The target is a DUF2262 domain-containing protein from Tautonia, possibly just one domain of it.

Target sequence: MSEHEAIDDPVLGRLRWDAVRGEWVFAFTVPSGKSVRVGITPEDSRLPLEHQGLTEIRDCVSWIVINEPSIRAFIADHMFEGWKSGWYDEEIDEVITKEGFQEAISMSGVSILEDRVATLYYNDAGLFGGHAIVLSVRGRGEHFIDEPQLWG

Starting nanobody, numbered sequentially along the chain: QVQLVESGGGLVQAGGSLRLSCAASRRTFDSPFMAWFRQAPGKEREFVAKIYRVGDSTTYGDSVKGRFTISRDNAEYLVYLQMDSLKPEDTAVYYCAAESVGSYGADVDELAYWGQGTQVTVSS

Co-folded model of the target and the binder:
């Protein structure tokens, strides 16, 4: 039963099954040129991926790719001042602007559950001691970005 | 130093129930998801169940769907596997595992954290 043979999707590209994580996996490139890994957790791993909201996933991923610079700016809007007041150490850290903060962080991965919620993971570039910056994108058609949090 | 510790394994009769627990450190519990795997002698490791931190979403392997339930206790840093209607073919070493939040998205073939396993034996 090769329910998990690789799939070529016209929007998402090549998807492979990651048996270790129980996810379909592909990658996309954000405008900065960085490759971002996406894992899709199926509702039922025995069913073809097409039965699990693939249209919504394509829409979600396309939105993320197009809006990644705005998402990064949103993170900076919410976290830069807190970083300056609570994490900046003038003996170790270089002085950076909010724009510098924004450019330093980078999206490293996306986790998508059942076509409704995408969790975005950002590498913090060491600004928060190696914690991940995490936020969610929700919605169908109209997308909402939840406030970023530190995980780790 | 220990990141994940399983407990609750044992001998149980077919048709019976058993509850496994996985105790995690706070940092390890803060992962994108936690999962249970199992491995019977001479067989490859098999996915059993996964629970995501976001929304407590769950996914199950085909052979256990409808019989097993994964859940989490955020206050105690515990993940449970409730196993009902047990069958002899459920006999295996059960492992708790977790993903790394700090390196999520990295091209790594293994989950970051694994417990040592707990034996479950289902007799006929």
């Amino acid at each position: 039963m090769s329910e998990h043979e690789a799939i070529d999707d016209p929007v998402l590209g090549r998807l492979r099954w990651d048996a270790v994580r129980g996810e379909w996996v592909f990658a996309f490139t954000v405008p900065s040129g960085k490759s971002v890994r996406v894992g899709i957790t199926p509702e039922d791993s025995r069913l073809p991926l097409e039965h699990q909201g693939l249209t919504e996933i394509r829409d979600c991923v396309s939105w993320i790719v197009i809006n990644e610079p705005s998402i990064r700016a949103f993170i900076a809007d919410h976290m830069f001042e807190g970083w300056k007041s609570g994490w900046y150490d003038e003996e170790i850290d270089e002085v950076i602007t909010k724009e510098g903060f924004q450019e330093a962080i980078s999206m490293s991965g996306v986790s998508i559950l059942e076509d409704r919620v995408a969790t975005l993971y950002y590498n913090d570039a060491g600004l928060f001691g190696g914690h991940a910056i995490v936020l969610s994108v929700r919605g169908r058609g109209e997308h909402f970005i939840d406030e970023p949090q530190l995980w780790g | 130093q220990v990141q994940l510790v399983e407990s609750g394994g044992g001998l149980v009769q077919a048709g019976g129930s058993l509850r496994l627990s996985c105790a995690a450190s706070r940092r390890t519990f803060d992962s994108p998801f936690m999962a249970w795997f199992r491995q019977a002698p001479g067989k490859e490791r098999e996915f059993v169940a996964k629970i995501y931190r976001v929304g407590d979403s769950t996914t199950y392997g085909d052979s256990v769907k409808g019989r097993f339930t994964i859940s989490r206790d955020n206050a105690e840093y515990l993940v449970y596997l409730q196993m009902d209607s047990l069958k002899p073919e459920d006999t295996a070493v059960y492992y708790c595992a977790a993903e790394s939040v700090g390196s999520y998205g990295a091209d790594v073939d293994e989950l970051a954290y694994w417990g040592q396993g707990t034996q479950v034996t289902v007799s006929s």

Nothing here is measured in a lab: every structure and every outcome is a computed prediction.

## Trial 1: K50R/D109G

What does K50R/D109G do to binding? It is predicted to weaken it. The binder's K50, in CDR2, hydrogen-bonds to the target's T41 and R21 backbone, while its D109, in CDR3, only grazes the target's V20 and R21. The variant has no reliable pose. Arginine may be too bulky, or glycine may loosen the loop, so the starting design remains the incumbent.

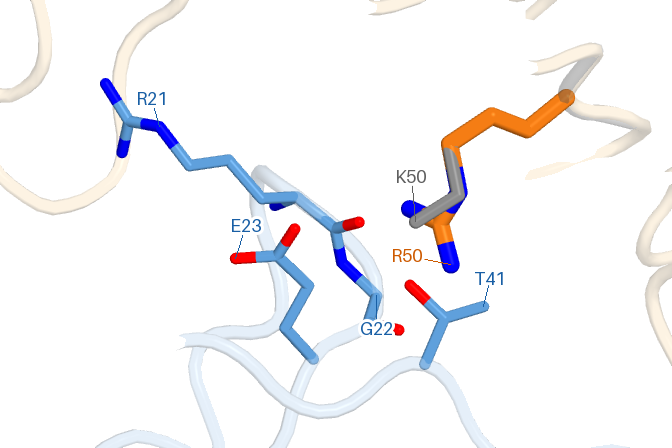
K50R overlaid on the earlier pose, with the old side chain gray, the new one orange and the target's R21, G22, E23 and T41 blue. Throughout, dashed lines are the polar contacts of just the one model drawn; the text counts only contacts that most of the models share.

## Trial 2: R53F/G102P

With R53F/G102P, would the binder hold the target more firmly? No, less firmly, by prediction. The binder's R53, in CDR2, rests against the target's W151, and its G102, in CDR3, brushes the target's G130. Phenylalanine removes a charge and proline restricts the backbone, but with no dependable pose, neither can be singled out. Both are dropped.

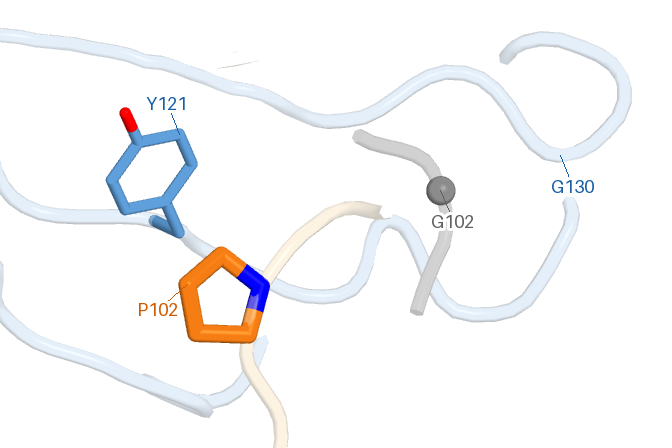
G102P overlaid on the earlier pose, near the target's Y121 and G130.

## Trial 3: S57Y/D109E

Is S57Y/D109E likely to strengthen binding? Yes, the prediction improves. In CDR2, the binder's S57 packs against the target's L113, and the larger tyrosine reaches T41 as well. At binder position 109, a glancing contact becomes a backbone hydrogen bond to the target's R21. Either could help, and both enter the incumbent.

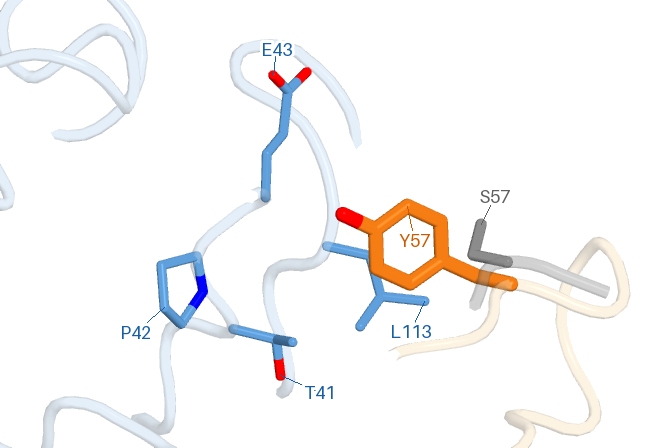
S57Y beside the target's T41, P42, E43 and L113.

## Trial 4: Y52I

How does Y52I affect affinity? It has no discernible predicted effect. The binder's Y52, in CDR2, hydrogen-bonds to the target's E23 and T41 and packs against T41 and L113. Isoleucine loses the bonds but keeps the packing, suggesting that nonpolar contact is enough in this design. The incumbent keeps tyrosine.

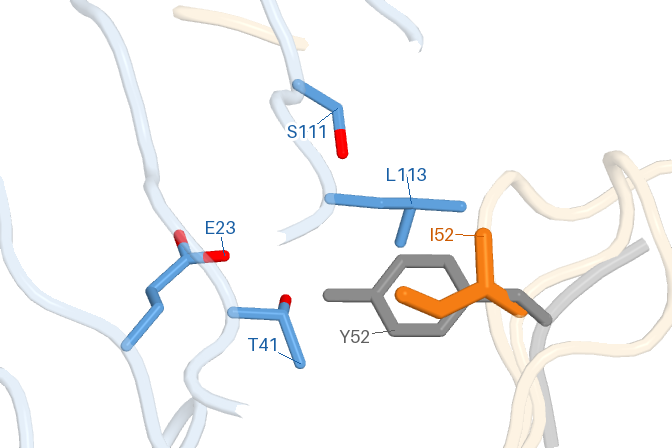
Y52I among the target's E23, T41, S111 and L113.

## Trial 5: G102W

What does G102W do to binding? Nothing notable; predicted binding holds steady. Where glycine skims the surface, the binder's tryptophan lies against the target's G130, H131 and G152. The binder's Y104 also gains the target's V110, but its K65 loses a salt bridge to the target's D44. Gains and losses may cancel, and the edit is set aside.

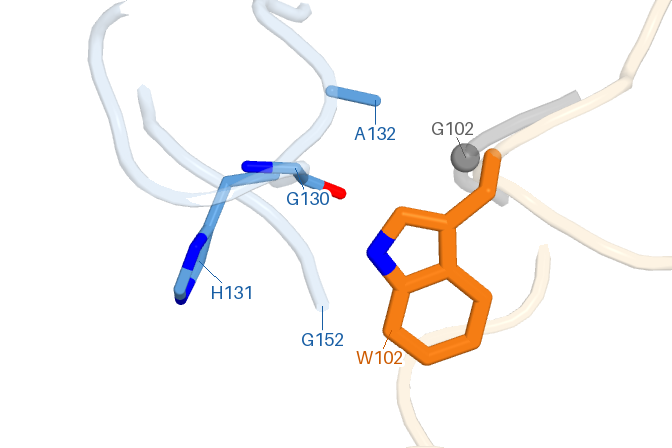
G102W with the target's G130, H131, A132 and G152.

## Trial 6: Y104D

Would Y104D give a firmer hold? No, the predicted hold is far weaker. The binder's Y104, in CDR3, packs against the target's G109, S111 and Y121, and its backbone hydrogen-bonds to the target's S108. With aspartate, no convincing pose emerges. A short, charged side chain probably cannot replace the ring's broad contact, so tyrosine stays.

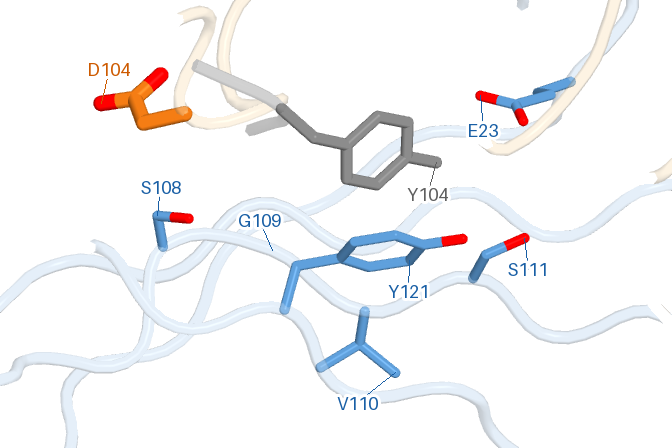
Y104D overlaid on the earlier pose, near the target's E23, S108 to S111 and Y121.

## Trial 7: G102W/D107S

Is G102W/D107S likely to strengthen binding? Yes, stronger binding is predicted. The binder's W102 hydrogen-bonds to the target's G130 backbone. Its S107, replacing a CDR3 aspartate with no steady contact, makes a backbone hydrogen bond to the target's R21. The binder's Y104 gains packing against the target's R21, E23 and R37 but loses its bond to S108. The binder's V101 also leaves the target's W151, and the K65 salt bridge goes.

Since G102W alone is neutral, D107S seems to make the difference, by itself or with the tryptophan, perhaps by letting CDR3 settle differently. Both edits are carried forward.

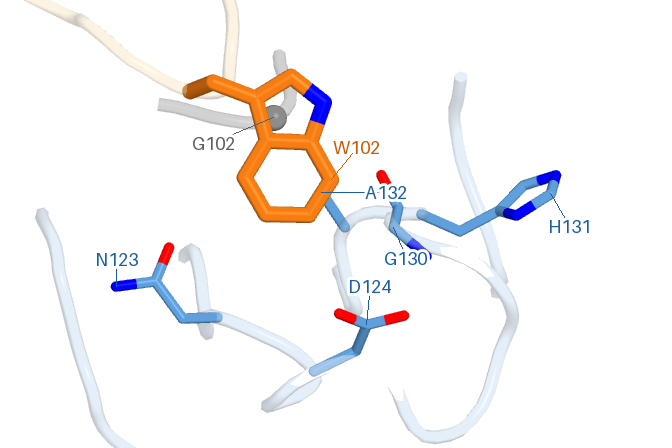
G102W with the target's N123, D124, G130, H131 and A132.

## Trial 8: D30A/Y57D

What is the effect of D30A/Y57D on affinity? Predicted affinity falls sharply. The binder's D30, in CDR1, touches the target's W151 and hydrogen-bonds to its G152 backbone, while the binder's Y57 covers the target's T41, L113 and E114. The variant cannot be placed with confidence. Alanine has no polar group, and aspartate at 57 would bring like charge near E114, so either could be responsible. Neither is kept.

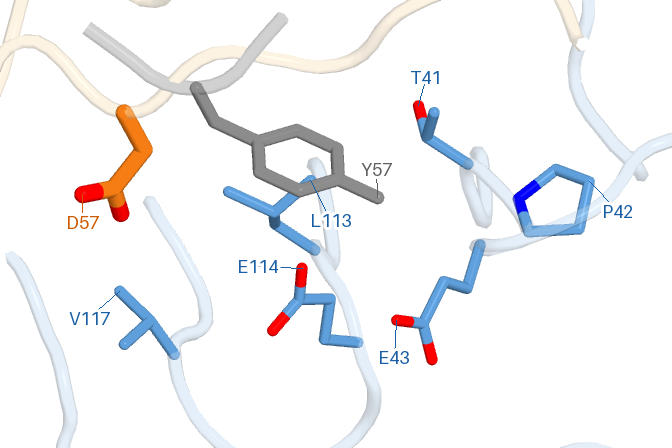
Y57D near the target's T41, P42, E43, L113, E114 and V117.

## Trial 9: V108W

What does V108W do to binding? It strengthens predicted binding. The binder's V108, in CDR3, makes only slight contact with the target's D18, V20 and R21. Tryptophan packs against the target's R16, D18 and V25, and the binder's framework F37 now meets the target's V20. The broad ring probably covers surface that valine cannot reach, and this lone edit joins the incumbent.

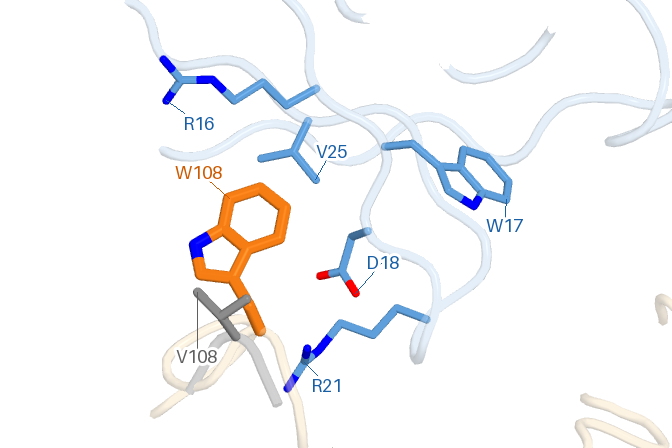
V108W against the target's R16, W17, D18, R21 and V25.

## Trial 10: Y52I/E110F

Would the binder grip more firmly with Y52I/E110F? No, far less firmly in the prediction. The binder's I52 again keeps its packing and loses its hydrogen bonds, while F110, in CDR3, retains glutamate's backbone bond to the target's R21. The binder's K50 gains a salt bridge to the target's E23, but its Y104 comes away from the target's R21, E23 and R37.

The earlier neutral result for Y52I casts suspicion on E110F, although CDR3 has changed since then and Y52 may now matter more. The incumbent stands.

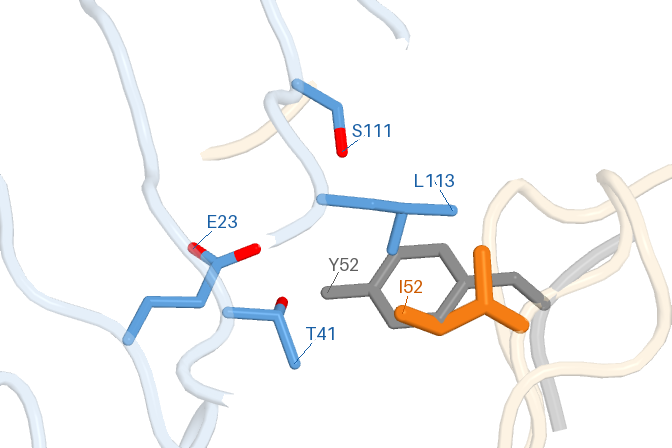
Y52I with the target's E23, T41, S111 and L113.

## Trial 11: Y52H

Is Y52H likely to strengthen binding? No, it probably weakens it greatly. The pose shifts, and the binder's H52 hydrogen-bonds to the target's T119 and S136 instead of E23 and T41. In CDR1, S31 and P32 find the target's W151, but R27 and D30 lose their hold on the target's end. Histidine may be too polar to preserve the packing that tyrosine and isoleucine share, and it is discarded.

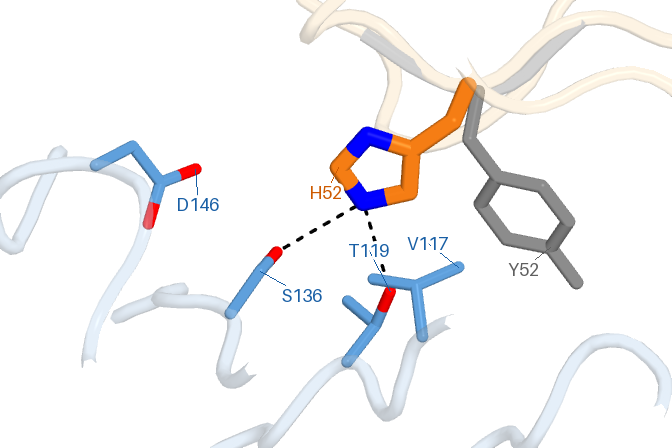
Y52H with the old binder overlaid on the new pose, near the target's V117, T119, S136 and D146.

## Trial 12: V101F

How does affinity respond to V101F? It is predicted to drop steeply. The binder's V101, in CDR3, sits against the target's Y121 and A132, and phenylalanine leaves the pose uncertain. Both side chains are hydrophobic, so size or shape is the likely problem: the ring may not fit where valine does. Valine stays.

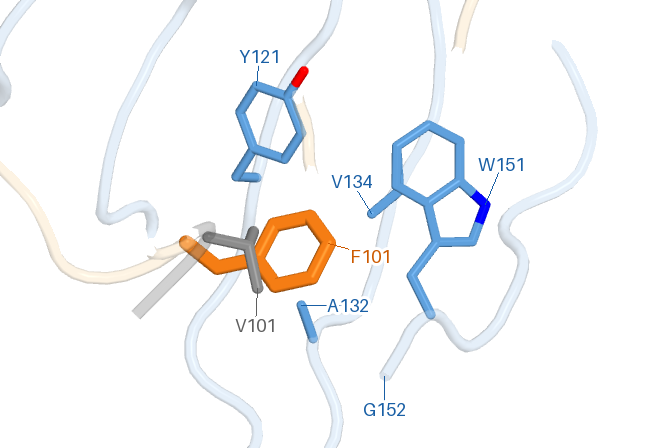
V101F near the target's Y121, A132, V134, W151 and G152.

## Trial 13: Y57N/Y104N

What does Y57N/Y104N do to binding? It greatly weakens predicted binding. The binder's Y57 rests on the target's L113. Its Y104 now packs against the target's R21, E23, R37, S111 and Y121 and hydrogen-bonds to E23 and S111. With two asparagines, no trustworthy pose remains. Lost aromatic surface is a plausible cause, though the blame cannot be divided. Both tyrosines stay.

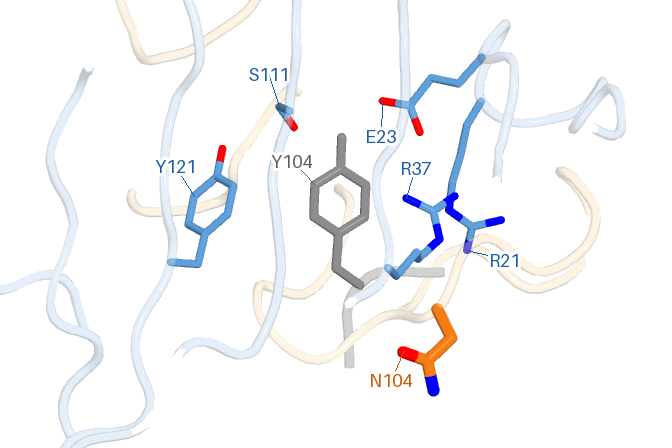
Y104N overlaid on the earlier pose, among the target's R21, E23, R37, S111 and Y121.

## Trial 14: D30E/Y104F

Would D30E/Y104F make the binder hold on more firmly? No, a much looser hold is expected. These conservative edits lengthen the binder's acid beside the target's W151 and G152 and remove the Y104 hydroxyl, which probably bonds to the target's E23 and S111. The variant has no clear placement. Exact reach or those bonds may matter, but the pair cannot tell us which, and both edits are dropped.

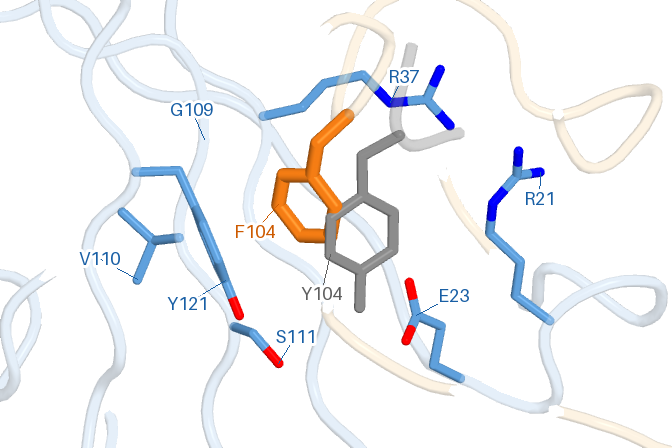
Y104F with the target's R21, E23, R37, G109 to S111 and Y121.

## Trial 15: L111A

Is L111A likely to strengthen binding? No, it is predicted to weaken it severely. The binder's L111, in CDR3, packs against the target's V20 and R21, and the alanine variant finds no settled pose. A methyl group is probably too small to cover the valine and the arginine's nonpolar stem. Leucine is retained.

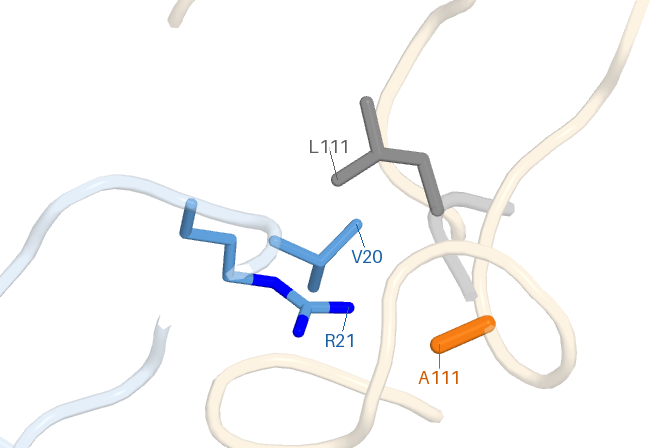
L111A overlaid on the earlier pose, beside the target's V20 and R21.

## Trial 16: Y52R

What effect does Y52R have on affinity? Computed affinity decreases sharply. Arginine might seem a good partner for the target's E23, but replacing the binder's Y52 with it yields no credible pose. As with histidine, a polar side chain may suit the target's T41 and L113 poorly, and a positive charge could be unwelcome near its R21. The incumbent is unchanged.

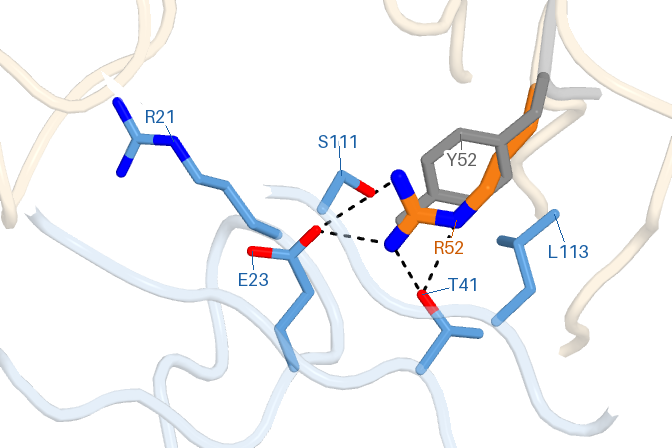
Y52R near the target's R21, E23, T41, S111 and L113.

## Trial 17: D30S/V54Q

What does D30S/V54Q do to binding? It weakens predicted binding by a wide margin. The binder's D30 holds the target's W151 and G152, and its V54, in CDR2, packs against the target's T119 and W151. The variant's pose is unresolved. Serine shortens one contact residue and glutamine makes the other longer and more polar, so either could disturb the fit around W151. Neither is adopted.

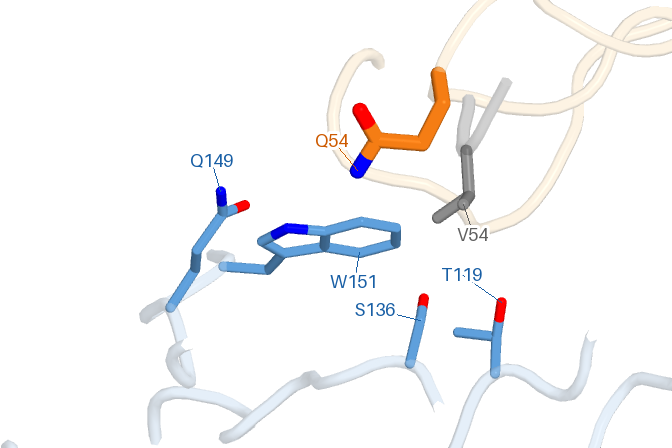
V54Q overlaid on the earlier pose, near the target's T119, S136, Q149 and W151.

## What this target wants

The best design is the incumbent from trial 9, carrying S57Y/G102W/D107S/V108W/D109E. Its predicted binding is far better than the start's, and its interface is modelled with confidence.

Final sequence: QVQLVESGGGLVQAGGSLRLSCAASRRTFDSPFMAWFRQAPGKEREFVAKIYRVGDYTTYGDSVKGRFTISRDNAEYLVYLQMDSLKPEDTAVYYCAAESVWSYGASWEELAYWGQGTQVTVSS

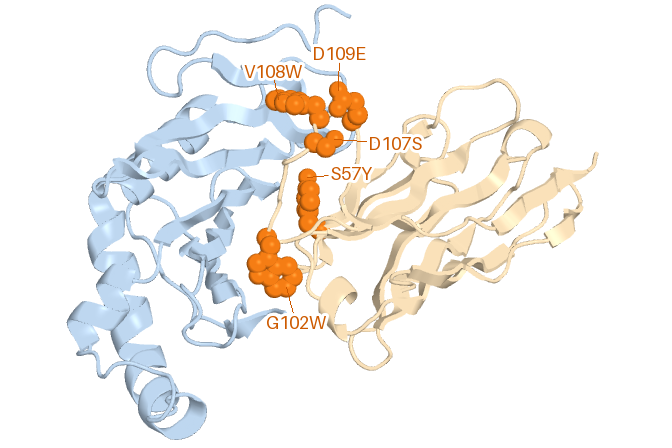
The final complex, with the target pale blue, the binder pale orange and the side chains that differ from the start as orange spheres.

The predictions favor a binder that surrounds the target's R21, with a salt bridge from E99, backbone hydrogen bonds involving K50, S107 and E110, and packing from F33, Y104 and L111. In CDR3, they favor tyrosine at 104, leucine's bulk at 111, a compact valine at 101 and tryptophan at 108, where it reaches the target's R16, D18 and V25. Tryptophan at 102 helps only in the company of S107.

In CDR2, the target's T41 and L113 appear to want nonpolar surface from position 52, where tyrosine is safest and isoleucine is tolerated in an earlier design. The binder's Y57 on the target's L113, and its D30 and V54 around the target's W151, are also worth keeping, though they are tested only in paired edits.

The predictions argue against histidine or arginine at binder position 52, phenylalanine at 101, aspartate at 104 and alanine at 111. They favor building out positions that hardly reach the target while preserving the side chains that already fit closely.